The target is the 134R protein of Tanapox virus: MKLYFYCIFFYKIIVTISLNCGIEHNELNNIKNIFFKVRNVVQADDVDHNLRILTPALLNNITVSETCFFIYDMFELYLNDVFVKYTNTALKLNILKSLSSVANNFLAIFNKVKKRRVKKNNVNVLEIKKLLLIDNNCKKLFSEIDIFLTWVMAKI

The starting design is a 92-residue minibinder: MIEKAKKKFKKAKSGKSDNLRRFAYMLLSYLEKALKNKDDDTEEAIELLKNFLGFIKNNSKDDDDDDDDDDGDDIKWVIYALKKILKKVEDD

The predicted pose of the binder on its target:
Amino acid sequence: MKLYFYCIFFYKIIVTISLNCGIEHNELNNIKNIFFKVRNVVQADDVDHNLRILTPALLNNITVSETCFFIYDMFELYLNDVFVKYTNTALKLNILKSLSSVANNFLAIFNKVKKRRVKKNNVNVLEIKKLLLIDNNCKKLFSEIDIFLTWVMAKI
Amino acid sequence: MIEKAKKKFKKAKSGKSDNLRRFAYMLLSYLEKALKNKDDDTEEAIELLKNFLGFIKNNSKDDDDDDDDDDGDDIKWVIYALKKILKKVEDD
């Protein structure tokens, strides 16, 4: 009986100290491959090539202790703000199939890891969310999904 | 604009599943315009959204399998997007 409690306790410790945020590199690579198929169409639709939302300054400012929670908040932001707002554009550009595949993969990952999400409303993510009130910034952040996924893979 | 959308919804309810997909896509575009302009049609567009999502829920018999083709995945995402739009409007 006491050994059974130690096994549950060690399992919880291993899950808590996981440095990969509960996300596998294979899952992120799958999304990058899907996005690569439509990258040129998405980038052509983004008319302001001098603006970047996910800057090195922003991403380098994310501390080790907040990395996983920033990632979870960014997954939620992509799902509920970026992909939702881009859906009509994806339909018009005839890339809805690729958008839905990217979004469904994001949703699968987010649903797997949302139990780990003990902190919400990361300050940097809230500032990005304010920028998405401007429609062009939604397109810009969607075009930067490759930057985001590459950064996540480097951190985990 | 709202009258055209109501007419198209009525036609989609009586037709094949392809008409419902086309209506969902039209509703997404209509909501984008109505919410951006914040005109008198905004409340009616939201009511139409509620009616559509209610219709989809009531006509989803038993547990639906994911046996549908790739086109089924597209409509599934569009319905998810419409639900999130409604939630954001109601949370305002």

The site is a helical surface where hydrophobic target residues, including L79, F83, V84, L91 and L96, lie among polar ones such as N80, T87, N88 and S100. The binder meets it with helix 2 (Y25, L28, E32, K36), the loop residue D74 and helix 4 (W77, V78, Y80, A81, K84, I85, K88). All structures and binding outcomes here are computed predictions, not laboratory measurements. Each trial makes one or more replacements in the incumbent, the best binder so far.

Introduced together in trial 1, D70V and D74P are a large setback for predicted binding. Both sit in the loop before helix 4. D70 has no steady partner, whereas D74 rests against target L96 and K97 and hydrogen-bonds to S100. Proline removes that polar side chain and restricts the backbone, a plausible cost, but the variant cannot be placed reliably on the target.

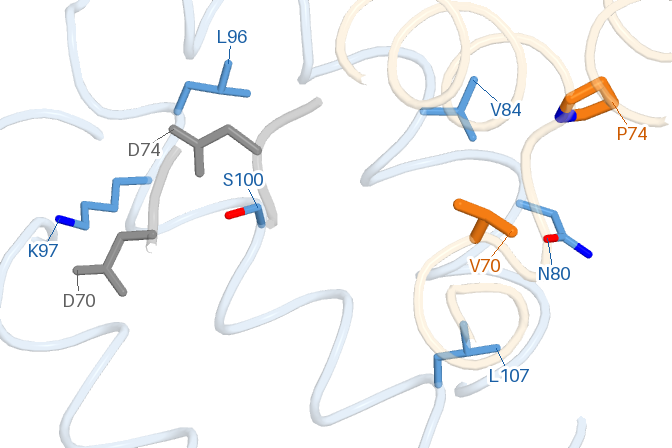
D74P and D70V near target L96, K97 and S100, with old side chains in gray, new ones in orange and target residues in blue. Only one of the repeated predictions is pictured each time, with dashes for its possible hydrogen bonds; the discussion ignores those that don't recur across predictions.

Trial 2, the L28V, E32Q and A81R variant, is dropped, as it is predicted to bind far worse. In the incumbent, L28 lies against target T87 and N88, E32 hydrogen-bonds to N88, and A81 meets V84. Arginine may be too large for the space alanine occupies, though the new arrangement is uncertain and the replacements cannot be judged separately.

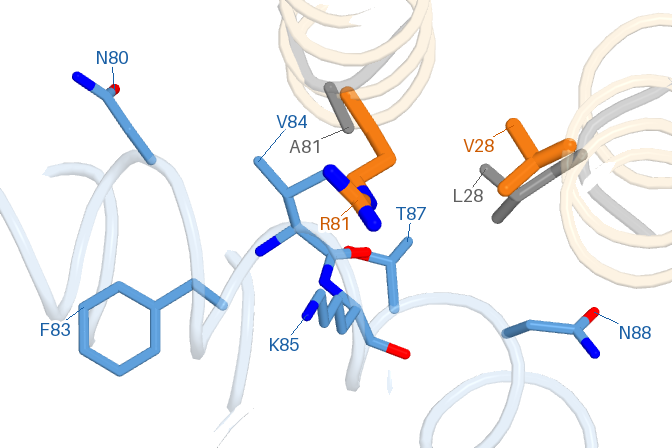
A81R and L28V beside target V84, T87 and N88.

In trial 3, D74H with A81V is predicted to be strongly affinity-lowering. Histidine replaces the aspartate that bonds to target S100, and valine adds branched bulk facing target V84. Either could disturb the fit, but there is no dependable model of the complex to tell which.

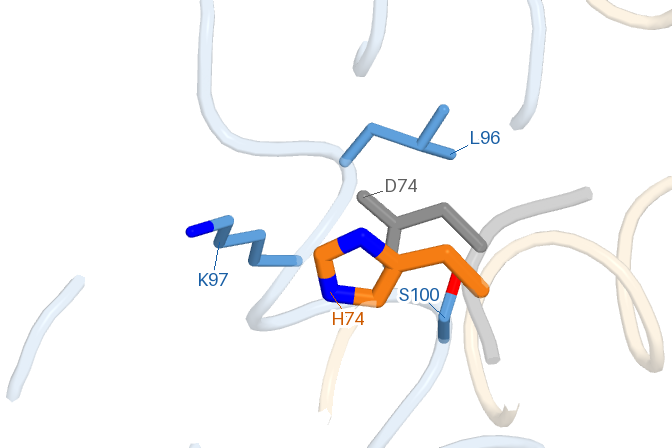
D74H with target L96, K97 and S100.

For the K36Y, V78A and K84F variant of trial 4, the modelled interface binds far worse. The replacements remove the charge that pairs with target D135, shorten a side chain touching target L96, and put a ring where lysine lies along target N80 and V84. These are only possible causes, since no trustworthy pose emerges. The starting design remains the incumbent.

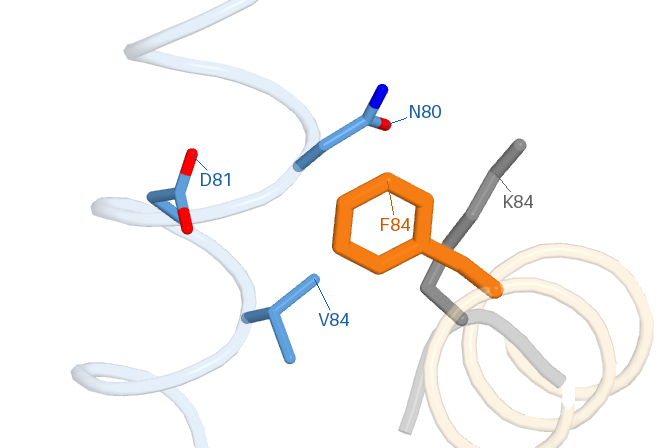
K84F near target N80, D81 and V84.

With Y25F alone, in trial 5, predicted binding improves greatly. Tyrosine on helix 2 touches target L91 and L96. Without the hydroxyl, the binder shifts and the ring settles among target T87, L96, L99 and S100, which suggests that this patch is a poor place to bury a polar tip. The backbones of binder D73 and D74 gain hydrogen bonds to target N104 and S100, respectively. Binder L28 trades target N88 for V84, while E32 loses its bond to N88 and D74 leaves L96. Y25F is carried forward.

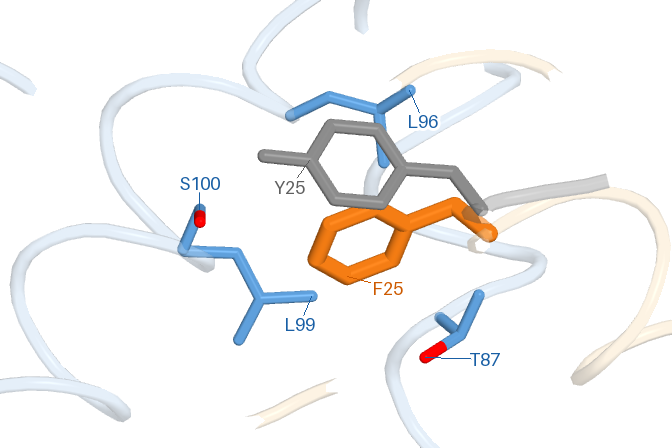
Y25F among target T87, L96, L99 and S100.

Trial 6 assesses I75A, K76E and K84V, and the binder is predicted to underperform the incumbent by a wide margin. The original residues only graze the target: I75 at N104, K76 at N104 and L107, and K84 at N80. Such light contacts do not explain the loss, and the variant's placement is unresolved.

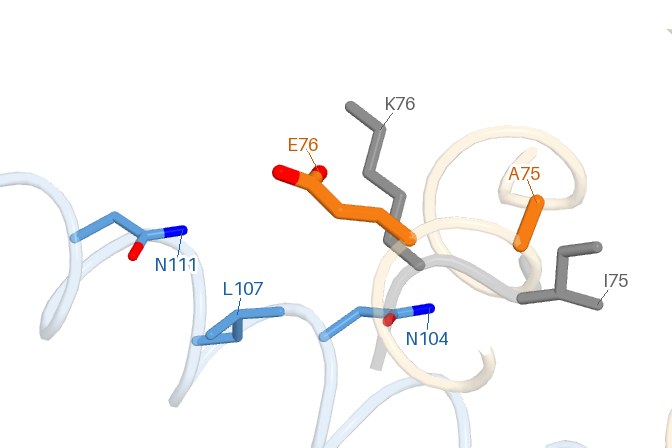
K76E and I75A near target N104, L107 and N111.

Introduced in trial 7, L28K, D73P and K84Q are a major setback for computed binding. K28 still touches target V84, but brings a charge to a hydrophobic neighbor. P73 meets target L96 in place of the backbone bond to N104, and Q84 stays peripheral. The binder shifts and picks up other contacts, yet F25 leaves target L99 and S100, and D74 loses its backbone bond to S100. Undoing part of the arrangement that came with Y25F may account for the result.

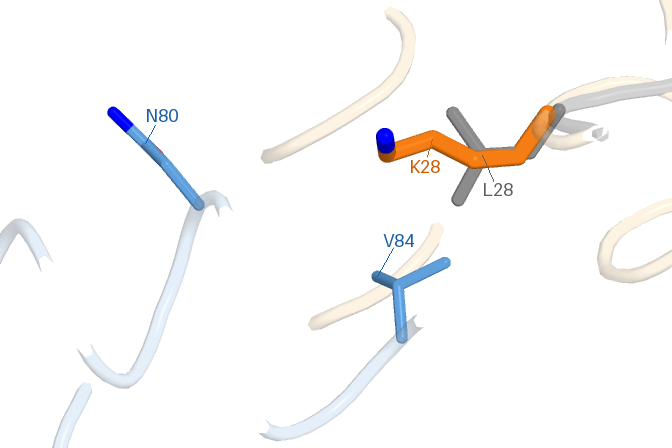
L28K beside target N80 and V84.

The R21L variant of trial 8 is dropped, with far weaker predicted binding. R21, on helix 2, lies against target K97, and with leucine there the binder finds no convincing position. The loss belongs to this single replacement, although a packing contact between two positively charged residues does little to explain its size.

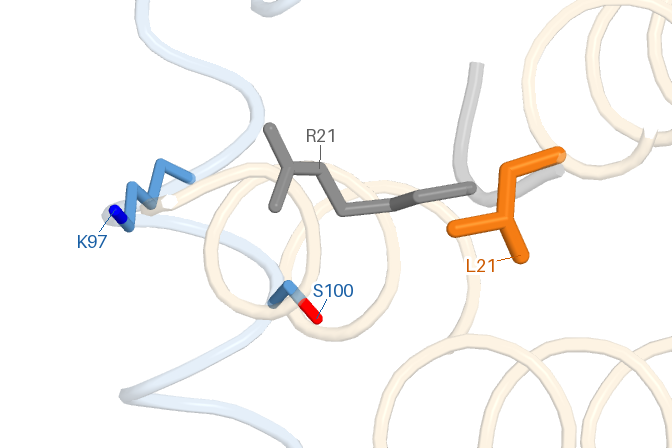
R21L near target K97 and S100.

Trial 9 combines E32Y, D74Y and W77D, and is computed to be sharply affinity-lowering. Binder E32 only brushes the target, and D74 bonds through its backbone to target S100 and N104. W77, however, spreads across target L79, F83, V84, A103 and N104 and hydrogen-bonds to the L79 backbone. A small, charged aspartate could hardly cover that surface, making W77D the likeliest cause, though it is not isolated and the variant's geometry is uncertain.

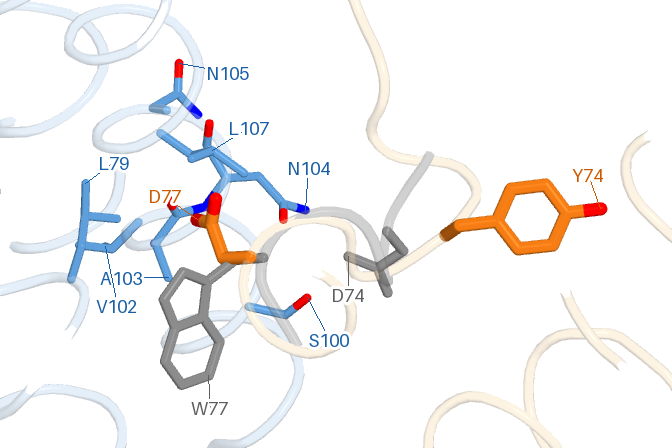
W77D and D74Y with target L79, S100, A103 and N104.

For R22M, F25W and I75H, in trial 10, the interface is expected to bind much worse. In the incumbent, R22 leans on target L96 next to the patch that F25 fills, while I75 is marginal. Tryptophan may be too bulky for that patch, but without a reliable structure this remains a guess.

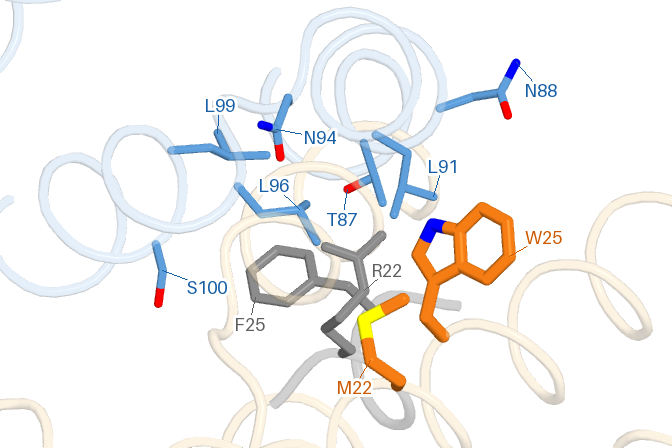
F25W and R22M near target T87, L91, L96 and L99.

With F25I, K36H and K76L in trial 11, predicted binding suffers badly. I25 retains target L96 but no longer reaches T87, L99 or S100, perhaps because it is shorter and branches near the backbone. H36 gives up the salt bridge to target D135, and L76 stays at the edge. Binder D74 also loses its backbone bonds and W77 its packing with target L79. New contacts from binder E32 to target K85 and N88 apparently do not compensate.

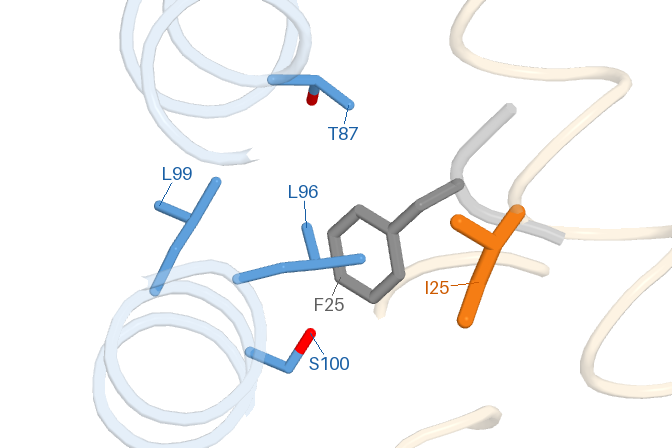
F25I with target T87, L96, L99 and S100.

Trial 12 assesses F25Q, D73S and Y80I, and the binder falls far below the incumbent in predicted affinity. Glutamine offers a polar amide to the patch around target L96 and L99. Isoleucine removes the helix 4 tyrosine that contacts target L79 and L107 and hydrogen-bonds to N80. Either change could hurt, whereas serine could in principle keep the backbone bond of D73 to target N104. The modelled complex is too uncertain to check.

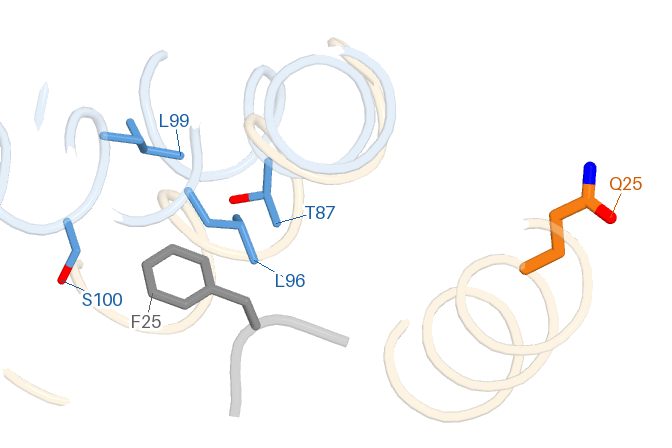
F25Q beside target T87, L96, L99 and S100.

Introduced in trial 13, R22F and F25S are a severe setback for predicted binding. Both original residues touch target L96. Serine is probably too small and polar to stand in for the ring at 25, and a new ring at 22 does not rescue the design. No credible bound arrangement is available to confirm this reading.

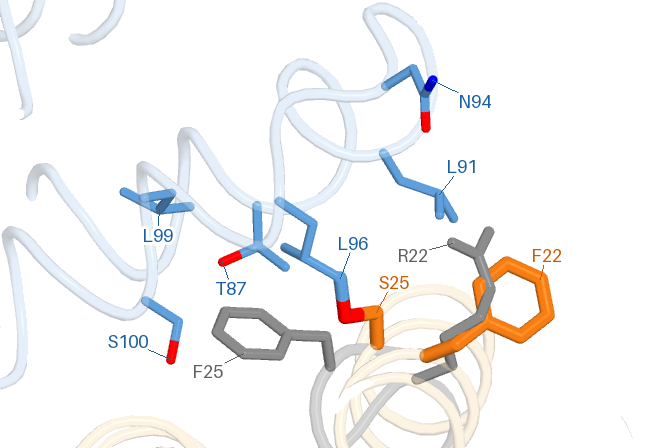
F25S and R22F near target T87, L91, L96 and L99.

The K76P variant of trial 14 brings no clear gain or loss in predicted binding. Like lysine, proline only skims target L107 and N104, and its place at the start of helix 4 is one where proline is often tolerated. Binder E32 gains a hydrogen bond to target N88, while F25 loses target T87 and L99 and L28 loses V84. Not every lost contact, then, brings a worse result. The incumbent keeps K76.

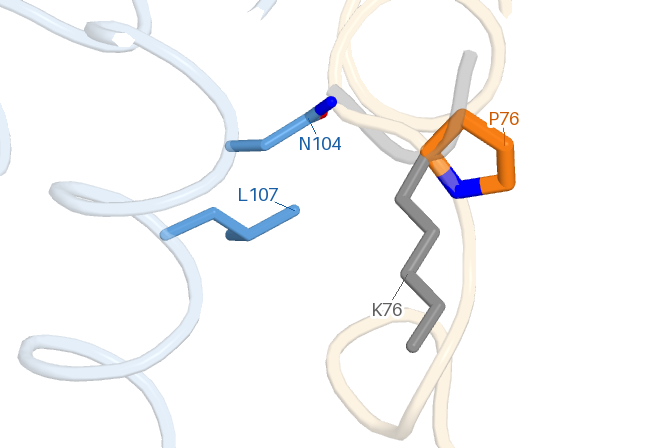
K76P beside target N104 and L107.

In trial 15, M26E with S29V is predicted to be affinity-enhancing. Both are on helix 2. M26 has no lasting contact, but E26 lies against target L91, presumably through the nonpolar stem of its side chain. S29 scarcely reaches the target, whereas V29 rests on its T87 and N88. The pair appears to extend the packed surface beside F25, though neither can be credited alone. Both join the incumbent.

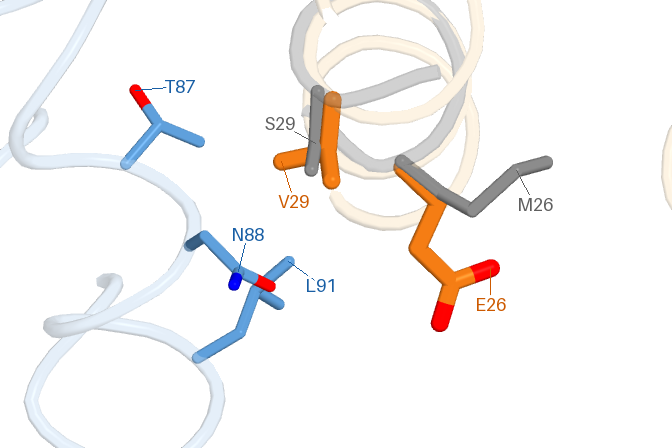
S29V and M26E with target T87, N88 and L91.

For the R21L and I75T variant of trial 16, the modelled interface binds about the same. L21 only brushes target S100 and T75 target N104, while binder D18 gains a salt bridge to target K97 and E32 a contact with V84. R21L was very costly in trial 8, but in this incumbent R21 already makes little contact with K97. The changed background, the new salt bridge or I75T could explain the difference. Neither replacement is kept.

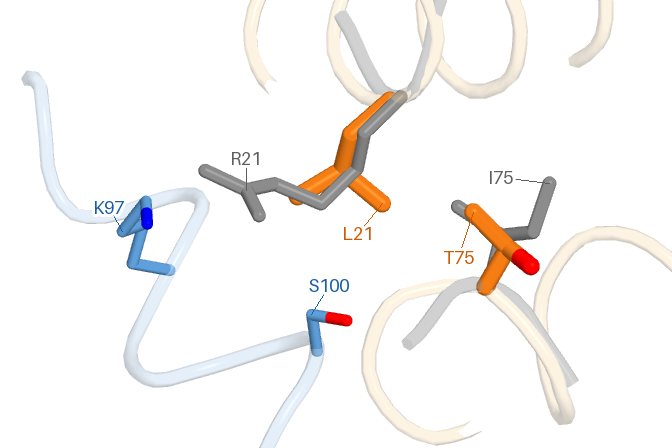
R21L and I75T near target K97 and S100.

With K16G, F25M and D74N in trial 17, predicted binding improves. Loop position 16 makes no steady contact before or after. M25 reaches the same target T87, L96, L99 and S100 as phenylalanine, consistent with a long, flexible, nonpolar chain fitting the patch. N74 keeps the backbone bonds to target S100 and N104 and adds packing against N104. Binder R21 and E32 also gain contacts, with target S100 and V84 respectively. The individual contributions are unknown, and all three replacements are carried forward.

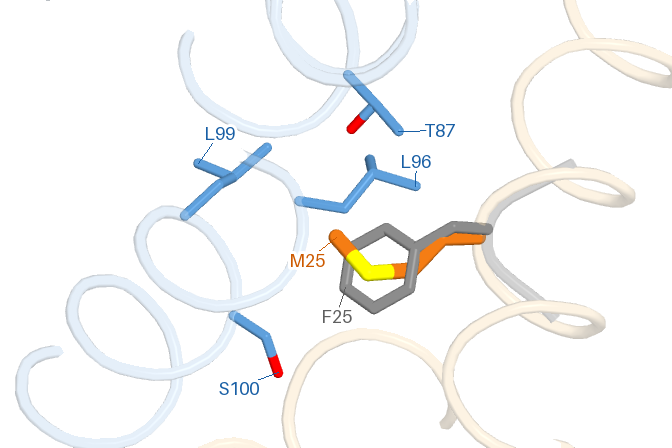
F25M among target T87, L96, L99 and S100.

The best design overall carries K16G, Y25M, M26E, S29V and D74N, and is predicted to bind far better than the start, with a confidently modelled interface: MIEKAKKKFKKAKSGGSDNLRRFAMELLVYLEKALKNKDDDTEEAIELLKNFLGFIKNNSKDDDDDDDDDDGDNIKWVIYALKKILKKVEDD

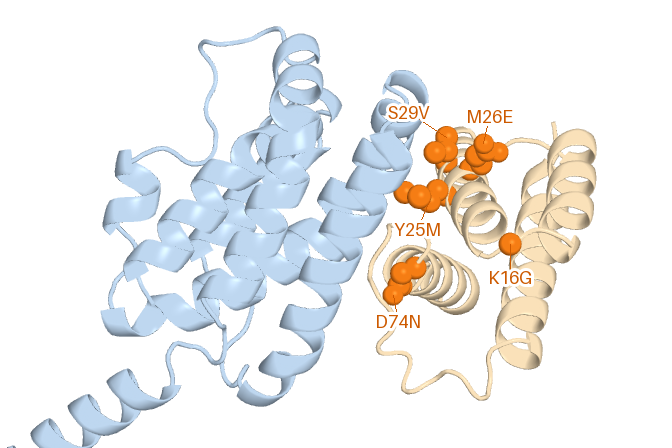
The whole final complex, with the target in pale blue, the binder in pale orange and side chains that differ from the start as orange spheres.

Against this target, the predictions favor a nonpolar side chain at binder position 25 that spans target T87, L96, L99 and S100. Phenylalanine and methionine both do so, and tyrosine fares much worse than phenylalanine. Tryptophan, isoleucine, glutamine and serine appear only in much poorer variants, always alongside other replacements. Further along helix 2, the favored surface has E26 against target L91, L28 against V84 and T87, and V29 against T87 and N88.

On helix 4, the favored designs keep large aromatics that can also hydrogen-bond: W77 over target F83, V84 and A103, and Y80 against target L79, N80 and L107. The preceding loop offers backbone hydrogen bonds to target S100 and N104, with asparagine or aspartate at binder position 74.

The predictions argue against removing those aromatics, placing proline at 73 or 74, putting a charge at 28 or adding bulk at 81, although each warning rests on combined replacements. The same caution applies to keeping binder K36 and K84, whose replacement always accompanies a large predicted loss. R21 is also safer kept, since leucine there is tolerated in one setting and very costly in another.